A tyrosine on one helix of the target, a VapC family toxin from an Alphaproteobacteria bacterium, sits at the center of the site addressed by this 70-residue minibinder.

Target sequence: MKILFDSHALFWFLYGDRRFSKRARAVIEADETISVASAVSVWEFANKFRLGKWPEANHIANFFLETMAEQGMEVLPISAPHAQRAGLIEGAHRDPFDRMLAAQSQIEQMPLVTADPAFKAFGIRTIW

Starting binder sequence: DEARRRARAFVELMRGANEFAEEVGGVDPAEVGDLSNPRARAIFEELIARLAERDPEKAELFAELLRFFQ

In silico complex, binder last:
Amino acid sequence: MKILFDSHALFWFLYGDRRFSKRARAVIEADETISVASAVSVWEFANKFRLGKWPEANHIANFFLETMAEQGMEVLPISAPHAQRAGLIEGAHRDPFDRMLAAQSQIEQMPLVTADPAFKAFGIRTIW
Amino acid sequence: DEARRRARAFVELMRGANEFAEEVGGVDPAEVGDLSNPRARAIFEELIARLAERDPEKAELFAELLRFFQ
């Protein structure tokens, strides 16, 4: 089973942050589970770090691919179909990063690991 | 390669810092990763000092990584 991380969940999981769900960690660490990180998450890390909104993201913003490789994470690129869906998803949700993650979760049929209940509005499966 | 070794080490450093912050208490998890915060730096410095007794080579790598992000 492949699962997709939202950006905050990915950050907390990688660094052992106690805000990450124990239930979700158990699902992720099962041998049959393949963890997937979206290219949109490195964009979010880099953008928010640059803007001073997420100072903790300094290392992951600069060394995303090396970190994903070392942690055995699959990296999902952004495709034109992903971008089209993200732009067109119905609803008032404004965050373009969240819209992209929801679109990728829908198209690739991967549950999204997220603590954010706002993702339920997209009708996708979530894990937390 | 060297980049991947350093990326692995940084993950280990951050996990250790978060574990130590939980152990000592009184530190907001949201603040641990912000190395501009003096309380966060103190956590990392104490973690590295404790490690130096058991694994001085890794402690030096962690200290180098911490200096990169000041």

That tyrosine, Tyr15, meets Phe10, Val11, Met14, Arg15 and Asn18 of the binder's first helix. The same binder helix also crosses the target helix bearing His59, Glu66 and Glu70. All structures and binding effects described here are computed rather than measured, and may be mistaken.

The first candidate changes glutamate 31 to aspartate and glycine 33 to tyrosine in the binder's second helix. Glu31 has no lasting target contact, and Gly33 only grazes the target's Glu56. The pair is predicted to bind better, and both edits are kept. Asp31 stays off the target, whereas Tyr33 lies against its Phe11, Tyr15 and Glu56 and hydrogen-bonds to Asp17. The added ring is the likelier cause, although the edits are not separated here.

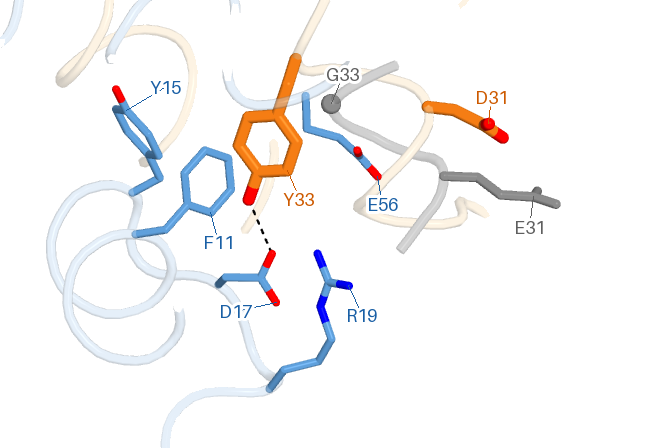
Glycine 33 to tyrosine and glutamate 31 to aspartate, with old side chains gray, new ones orange, and target Phe11, Tyr15, Asp17, Arg19 and Glu56 blue. In every panel, a dashed line is a polar contact in that particular model; the text follows the consensus of the predictions, so the two can differ.

Changing methionine 14 to arginine replaces a first-helix side chain resting on the target's Tyr15. Predicted affinity is lower. The arginine still touches Tyr15 and hydrogen-bonds to the backbone of target Glu56, but binder Val11 loses Tyr15. A charged group may fit poorly in this aromatic neighborhood.

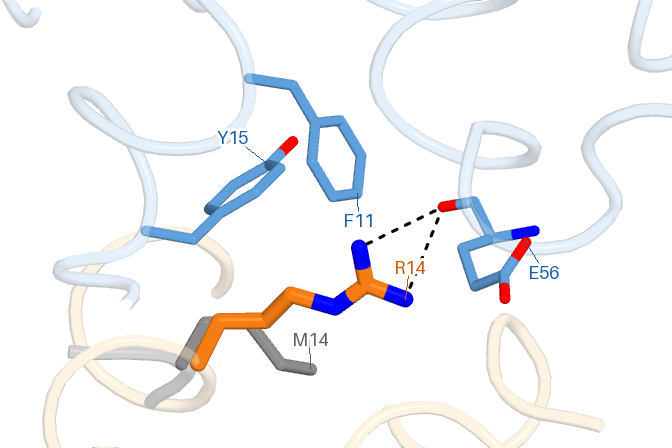
Methionine 14 to arginine, with target Phe11, Tyr15 and Glu56.

The next candidate combines alanine 7 to methionine with phenylalanine 10 to methionine. In the first helix, Ala7 faces target Glu66 and Thr67, and Phe10 contacts Tyr15 and His59. The calculation strongly disfavors the pair. Met7 additionally reaches His59 and Glu70, but binder Met10 and Val11 both lose Tyr15. Bulk at position 7 may displace the helix, though either edit could be responsible.

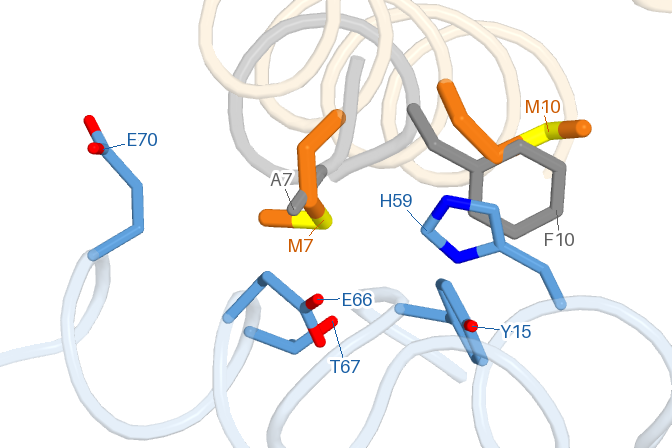
Alanine 7 and phenylalanine 10 to methionine, with target Tyr15, His59, Glu66, Thr67 and Glu70.

Binder Arg15 lies against the target's Tyr15 and hydrogen-bonds to Gln71 and the Leu14 backbone. With arginine 15 to tyrosine, the design is predicted to bind far worse. No reliable binding arrangement emerges, perhaps because a rigid ring cannot reproduce arginine's reach and hydrogen bonds.

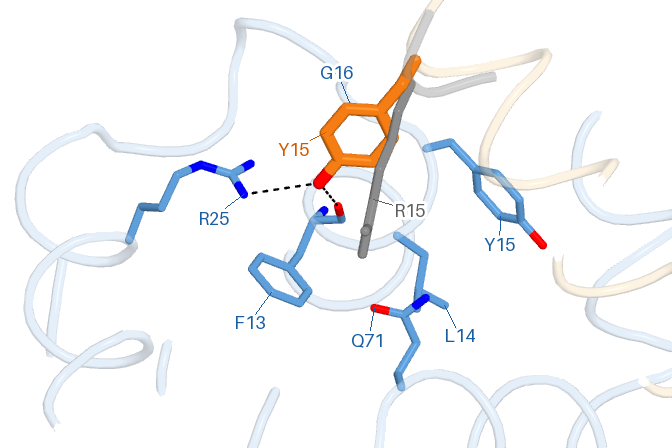
Arginine 15 to tyrosine, with target Leu14, Tyr15 and Gln71.

Arginine 15 to glutamate reverses the charge facing the same target residues, Leu14, Tyr15 and Gln71. This candidate underperforms badly in silico. Its placement is also uncertain, and a carboxylate would be unable to donate a hydrogen bond to a backbone carbonyl.

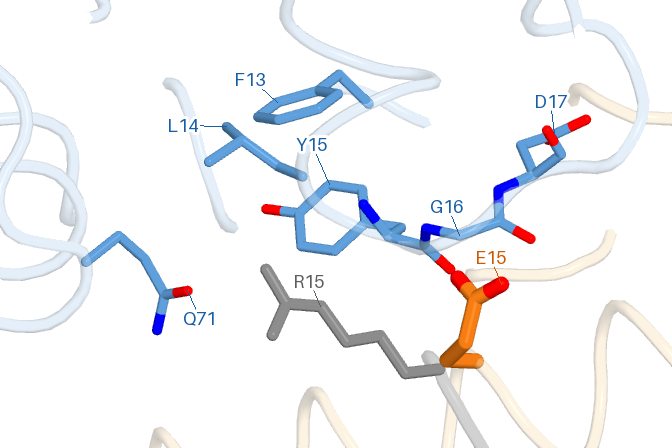
Arginine 15 to glutamate, overlaid on the earlier design's pose, with target Leu14, Tyr15 and Gln71.

Phenylalanine 10 to asparagine puts a small amide in place of the ring touching target Tyr15 and His59. The edit is predicted to weaken binding. Asn10 touches and hydrogen-bonds to both residues, suggesting that polar bonds here do not make up for a broad nonpolar face.

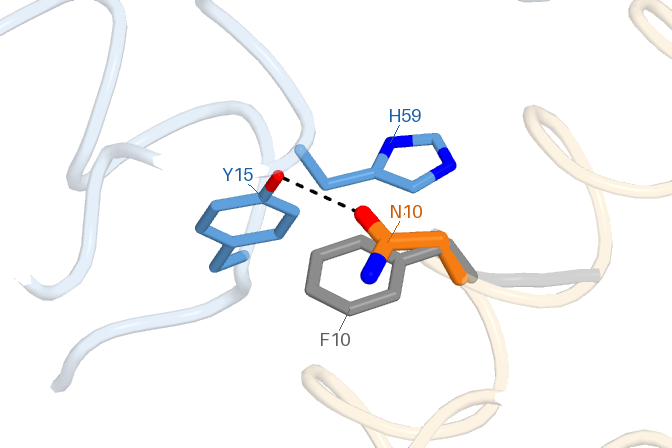
Phenylalanine 10 to asparagine, with target Tyr15 and His59.

In the binder's fourth helix, leucine 65 to glutamate alters a residue with no persistent target contact. The calculation favors the edit, which joins the best design so far. Glu65 hydrogen-bonds to the target's His59, and the backbone of binder Phe68 gains a bond to Asn58, although binder Tyr33 loses its contact with Tyr15. A carboxylate is a good partner for histidine and plausibly secures this edge of the interface.

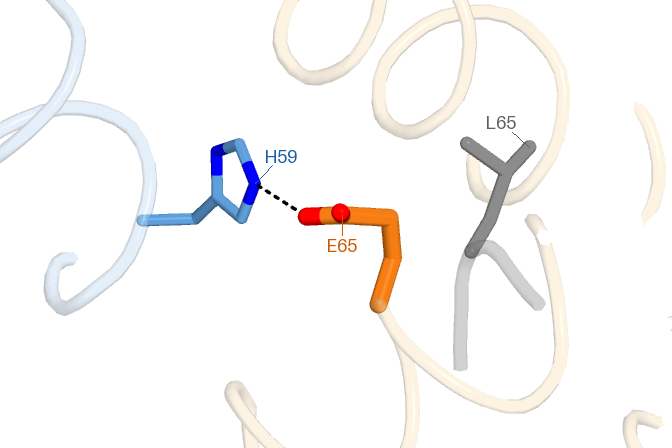
Leucine 65 to glutamate, with the old binder overlaid on the new pose, beside target His59.

Another candidate pairs tyrosine 33 to glycine with glutamate 64 to arginine. Tyr33 contacts target Phe11, Asp17 and Glu56, while Glu64, in the fourth helix, has no regular partner on the target. Predicted affinity falls. Arg64 finds no partner either, and Gly33 merely brushes Glu56, so the missing ring and its hydrogen bond are the likelier explanation.

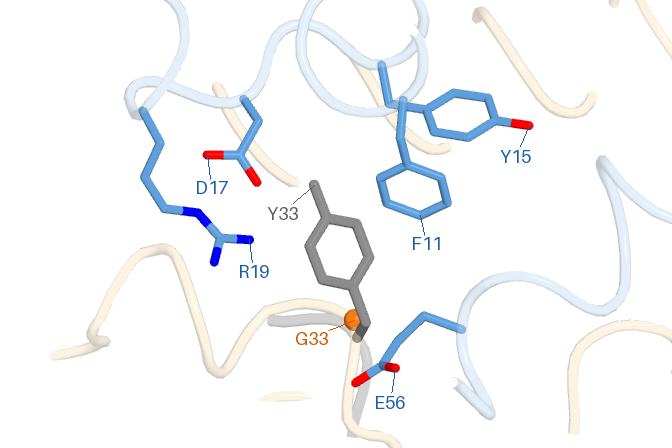
Tyrosine 33 to glycine, with target Phe11, Tyr15, Asp17, Arg19 and Glu56.

Arginine 6 to leucine edits a first-helix residue that, in the best design so far, rests on target Phe63. The candidate is predicted to bind worse. Leu6 only skims His59, and binder Phe68 loses contact with His59, Asn62 and Phe63. Arginine's long, positively charged side chain may suit the aromatic ring better than a shorter, branched one.

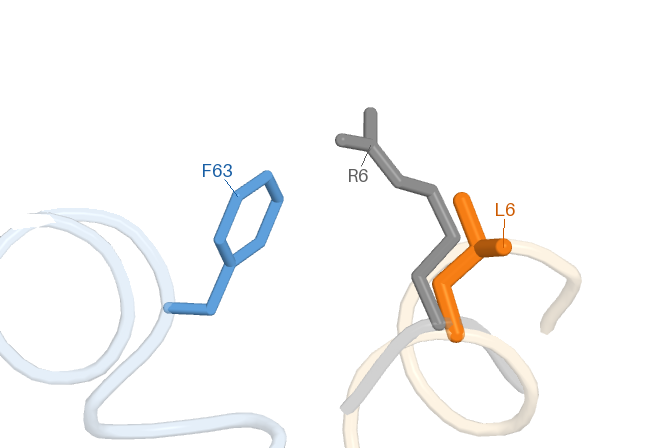
Arginine 6 to leucine, with target Phe63.

Arginine 15 to isoleucine offers a purely nonpolar side chain where the binder touches target Tyr15 and bonds to Leu14 and Gln71. Predicted affinity is much lower. Again the complex cannot be placed with confidence. Aromatic, acidic and aliphatic replacements all fare alike, pointing to a need for arginine's combination of length and hydrogen-bond donors.

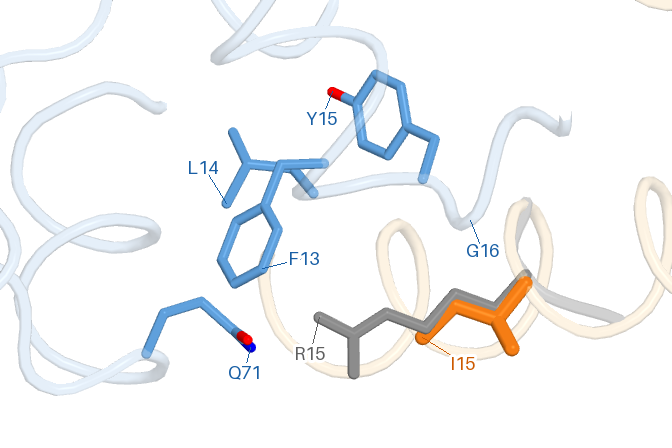
Arginine 15 to isoleucine, overlaid on the earlier design's pose, with target Leu14, Tyr15 and Gln71.

Glutamate 64 to arginine is now made alone, at a position lacking stable contact with the target. It outperforms the best design so far in silico and is carried forward. Arg64 also stays clear of the target, so contacts do not explain the gain. The result does implicate the removal of Tyr33 in the earlier paired loss.

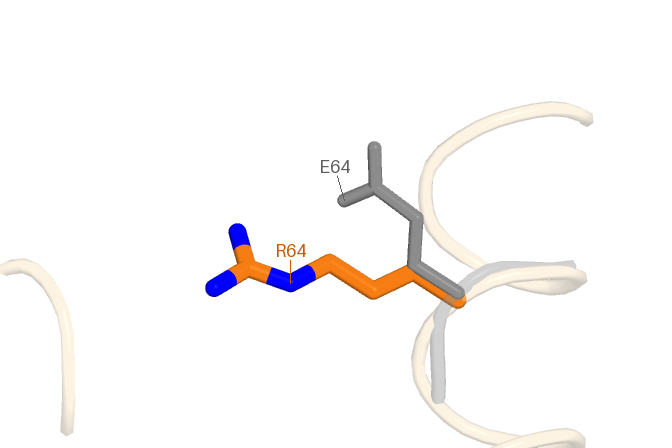
Glutamate 64 to arginine, with no target residue near enough to be drawn.

Tyrosine 33 to glycine returns alongside glutamate 65 to asparagine. The old residues hydrogen-bond to target Asp17 and His59, respectively, and Tyr33 also covers Phe11 and Glu56. Together the edits are predicted to weaken binding greatly. Gly33 makes only glancing contacts, Asn65 makes no lasting one, and binder Ala3 and Arg6 leave Phe63. Losing both anchors probably loosens the interface, though their shares are unresolved.

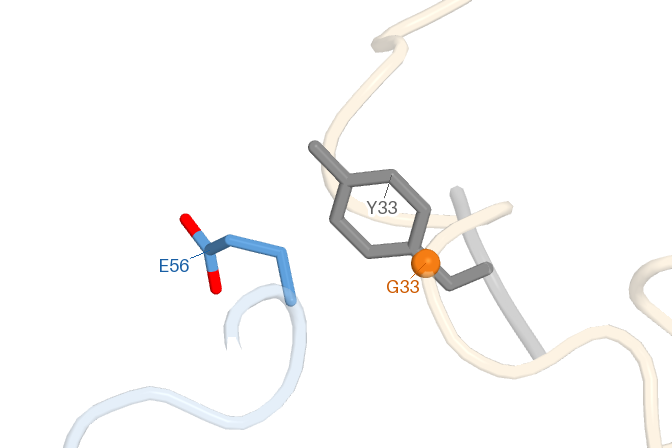
Tyrosine 33 to glycine, with the old binder overlaid on the new pose, beside target Glu56.

Arginine 6 to asparagine shortens and neutralizes the binder side chain lying on target Phe63. This edit is heavily disfavored by the calculation. Asn6 keeps Phe63 and hydrogen-bonds to His59, but the bonds from binder Glu65 to His59 and from Phe68 to Asn58 disappear. The new bond seems to come at the expense of the fourth helix's hold.

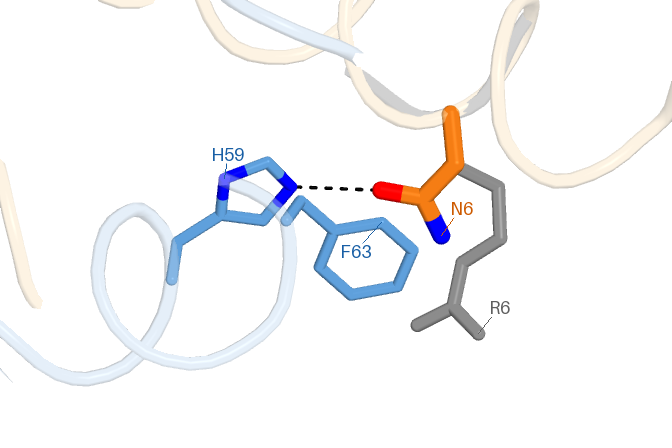
Arginine 6 to asparagine, with target His59 and Phe63.

Phenylalanine 10 to methionine is next combined with proline 29 to valine. Phe10 touches target Tyr15 and His59, and Pro29, in the second helix, sits against the loop residues Arg18 and Arg19. The candidate underperforms in silico. Met10 retains both partners, while Val29 keeps only Arg19. Either the lost aromatic ring or the lost rigidity and fit of proline could account for this.

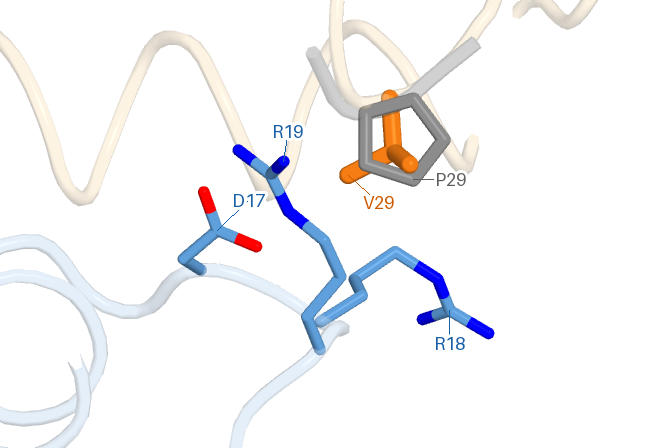
Proline 29 to valine, with target Asp17, Arg18 and Arg19.

With arginine 6 to histidine, a ring replaces the binder's contact with target Phe63. Predicted affinity is lower. His6 hardly reaches His59 and no longer rests on Phe63, and the hydrogen bonds of binder Glu65 and Phe68 are lost. All the shorter residues tried here disturb fourth-helix contacts, suggesting that Arg6 helps organize that region.

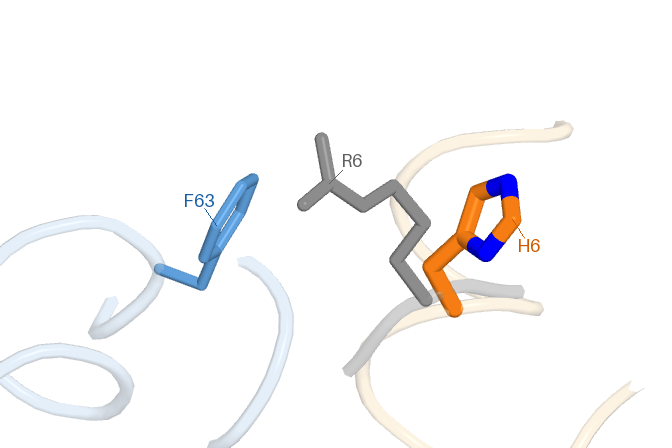
Arginine 6 to histidine, with target Phe63.

Alanine 7 to valine and phenylalanine 10 to threonine introduce branched side chains where Ala7 meets target Glu66 and Thr67, and Phe10 meets Tyr15 and His59. The pair is predicted to bind much worse. Val7 touches more of the target and Thr10 hydrogen-bonds to His59, but position 10 loses Tyr15, and binder Ala3 and Arg4 lose Glu66. Crowding, the absent ring and the poor helix propensity of both replacements may all contribute.

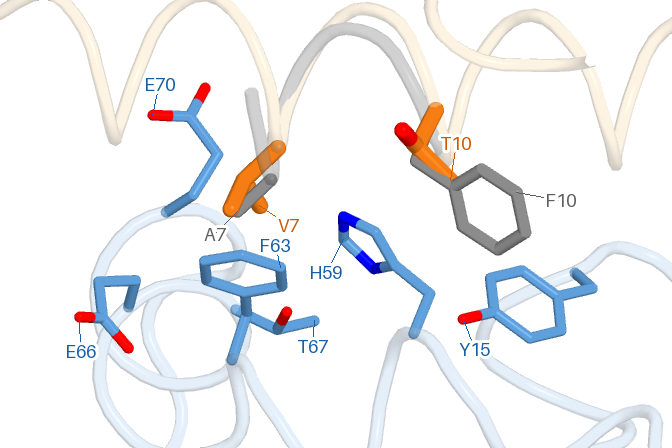
Alanine 7 to valine and phenylalanine 10 to threonine, with target Tyr15, His59, Phe63, Glu66, Thr67 and Glu70.

Valine 11 to alanine is paired with phenylalanine 68 to leucine. Val11 contacts target Tyr15, while Phe68, in the fourth helix, lies on His59, Asn62 and Phe63 and bonds to Asn58 through its backbone. The calculation disfavors this candidate. Ala11 still touches Tyr15, but Leu68 has no sustained target contact and binder Glu65 loses His59. That pattern points toward position 68 without isolating it.

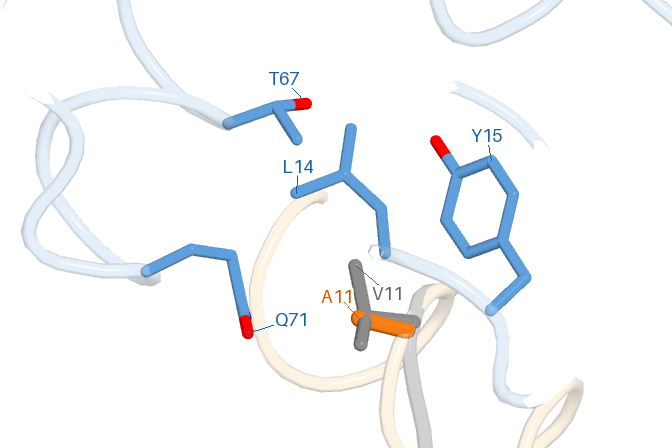
Valine 11 to alanine, with target Leu14, Tyr15, Thr67 and Gln71.

The best design overall carries glutamate 31 to aspartate, glycine 33 to tyrosine, glutamate 64 to arginine and leucine 65 to glutamate. It is predicted to bind far better than the start, with a confidently modelled interface.

Final binder sequence: DEARRRARAFVELMRGANEFAEEVGGVDPADVYDLSNPRARAIFEELIARLAERDPEKAELFARELRFFQ

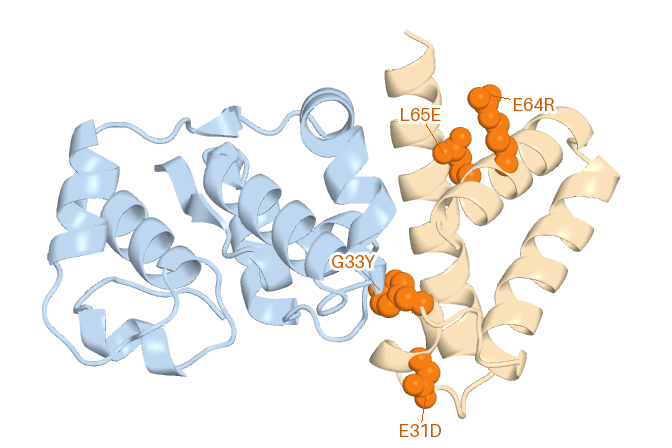
The final complex, with the target pale blue, the binder pale orange and side chains that differ from the start as orange spheres.

The predictions favor a binder that surrounds the target's Tyr15 with nonpolar side chains, Phe10, Val11 and Met14, and uses Arg15 to bond to Gln71 and the Leu14 backbone. On one flank they favor Tyr33 against target Phe11 and Asp17. On the other they favor Glu65 paired with His59, and Arg6 and probably Phe68 against Phe63. Binder Arg4 keeps a salt bridge to Glu70, though it is never varied, and Arg64 helps without a direct contact. Evidence from paired edits alone suggests keeping position 7 small and proline at 29. The calculations argue against replacing Arg15 or Arg6, placing a charge at 14, removing the ring at 33, or trading the ring at 10 for polar bonds. Added contacts often accompany lower predicted affinity when existing ones are displaced.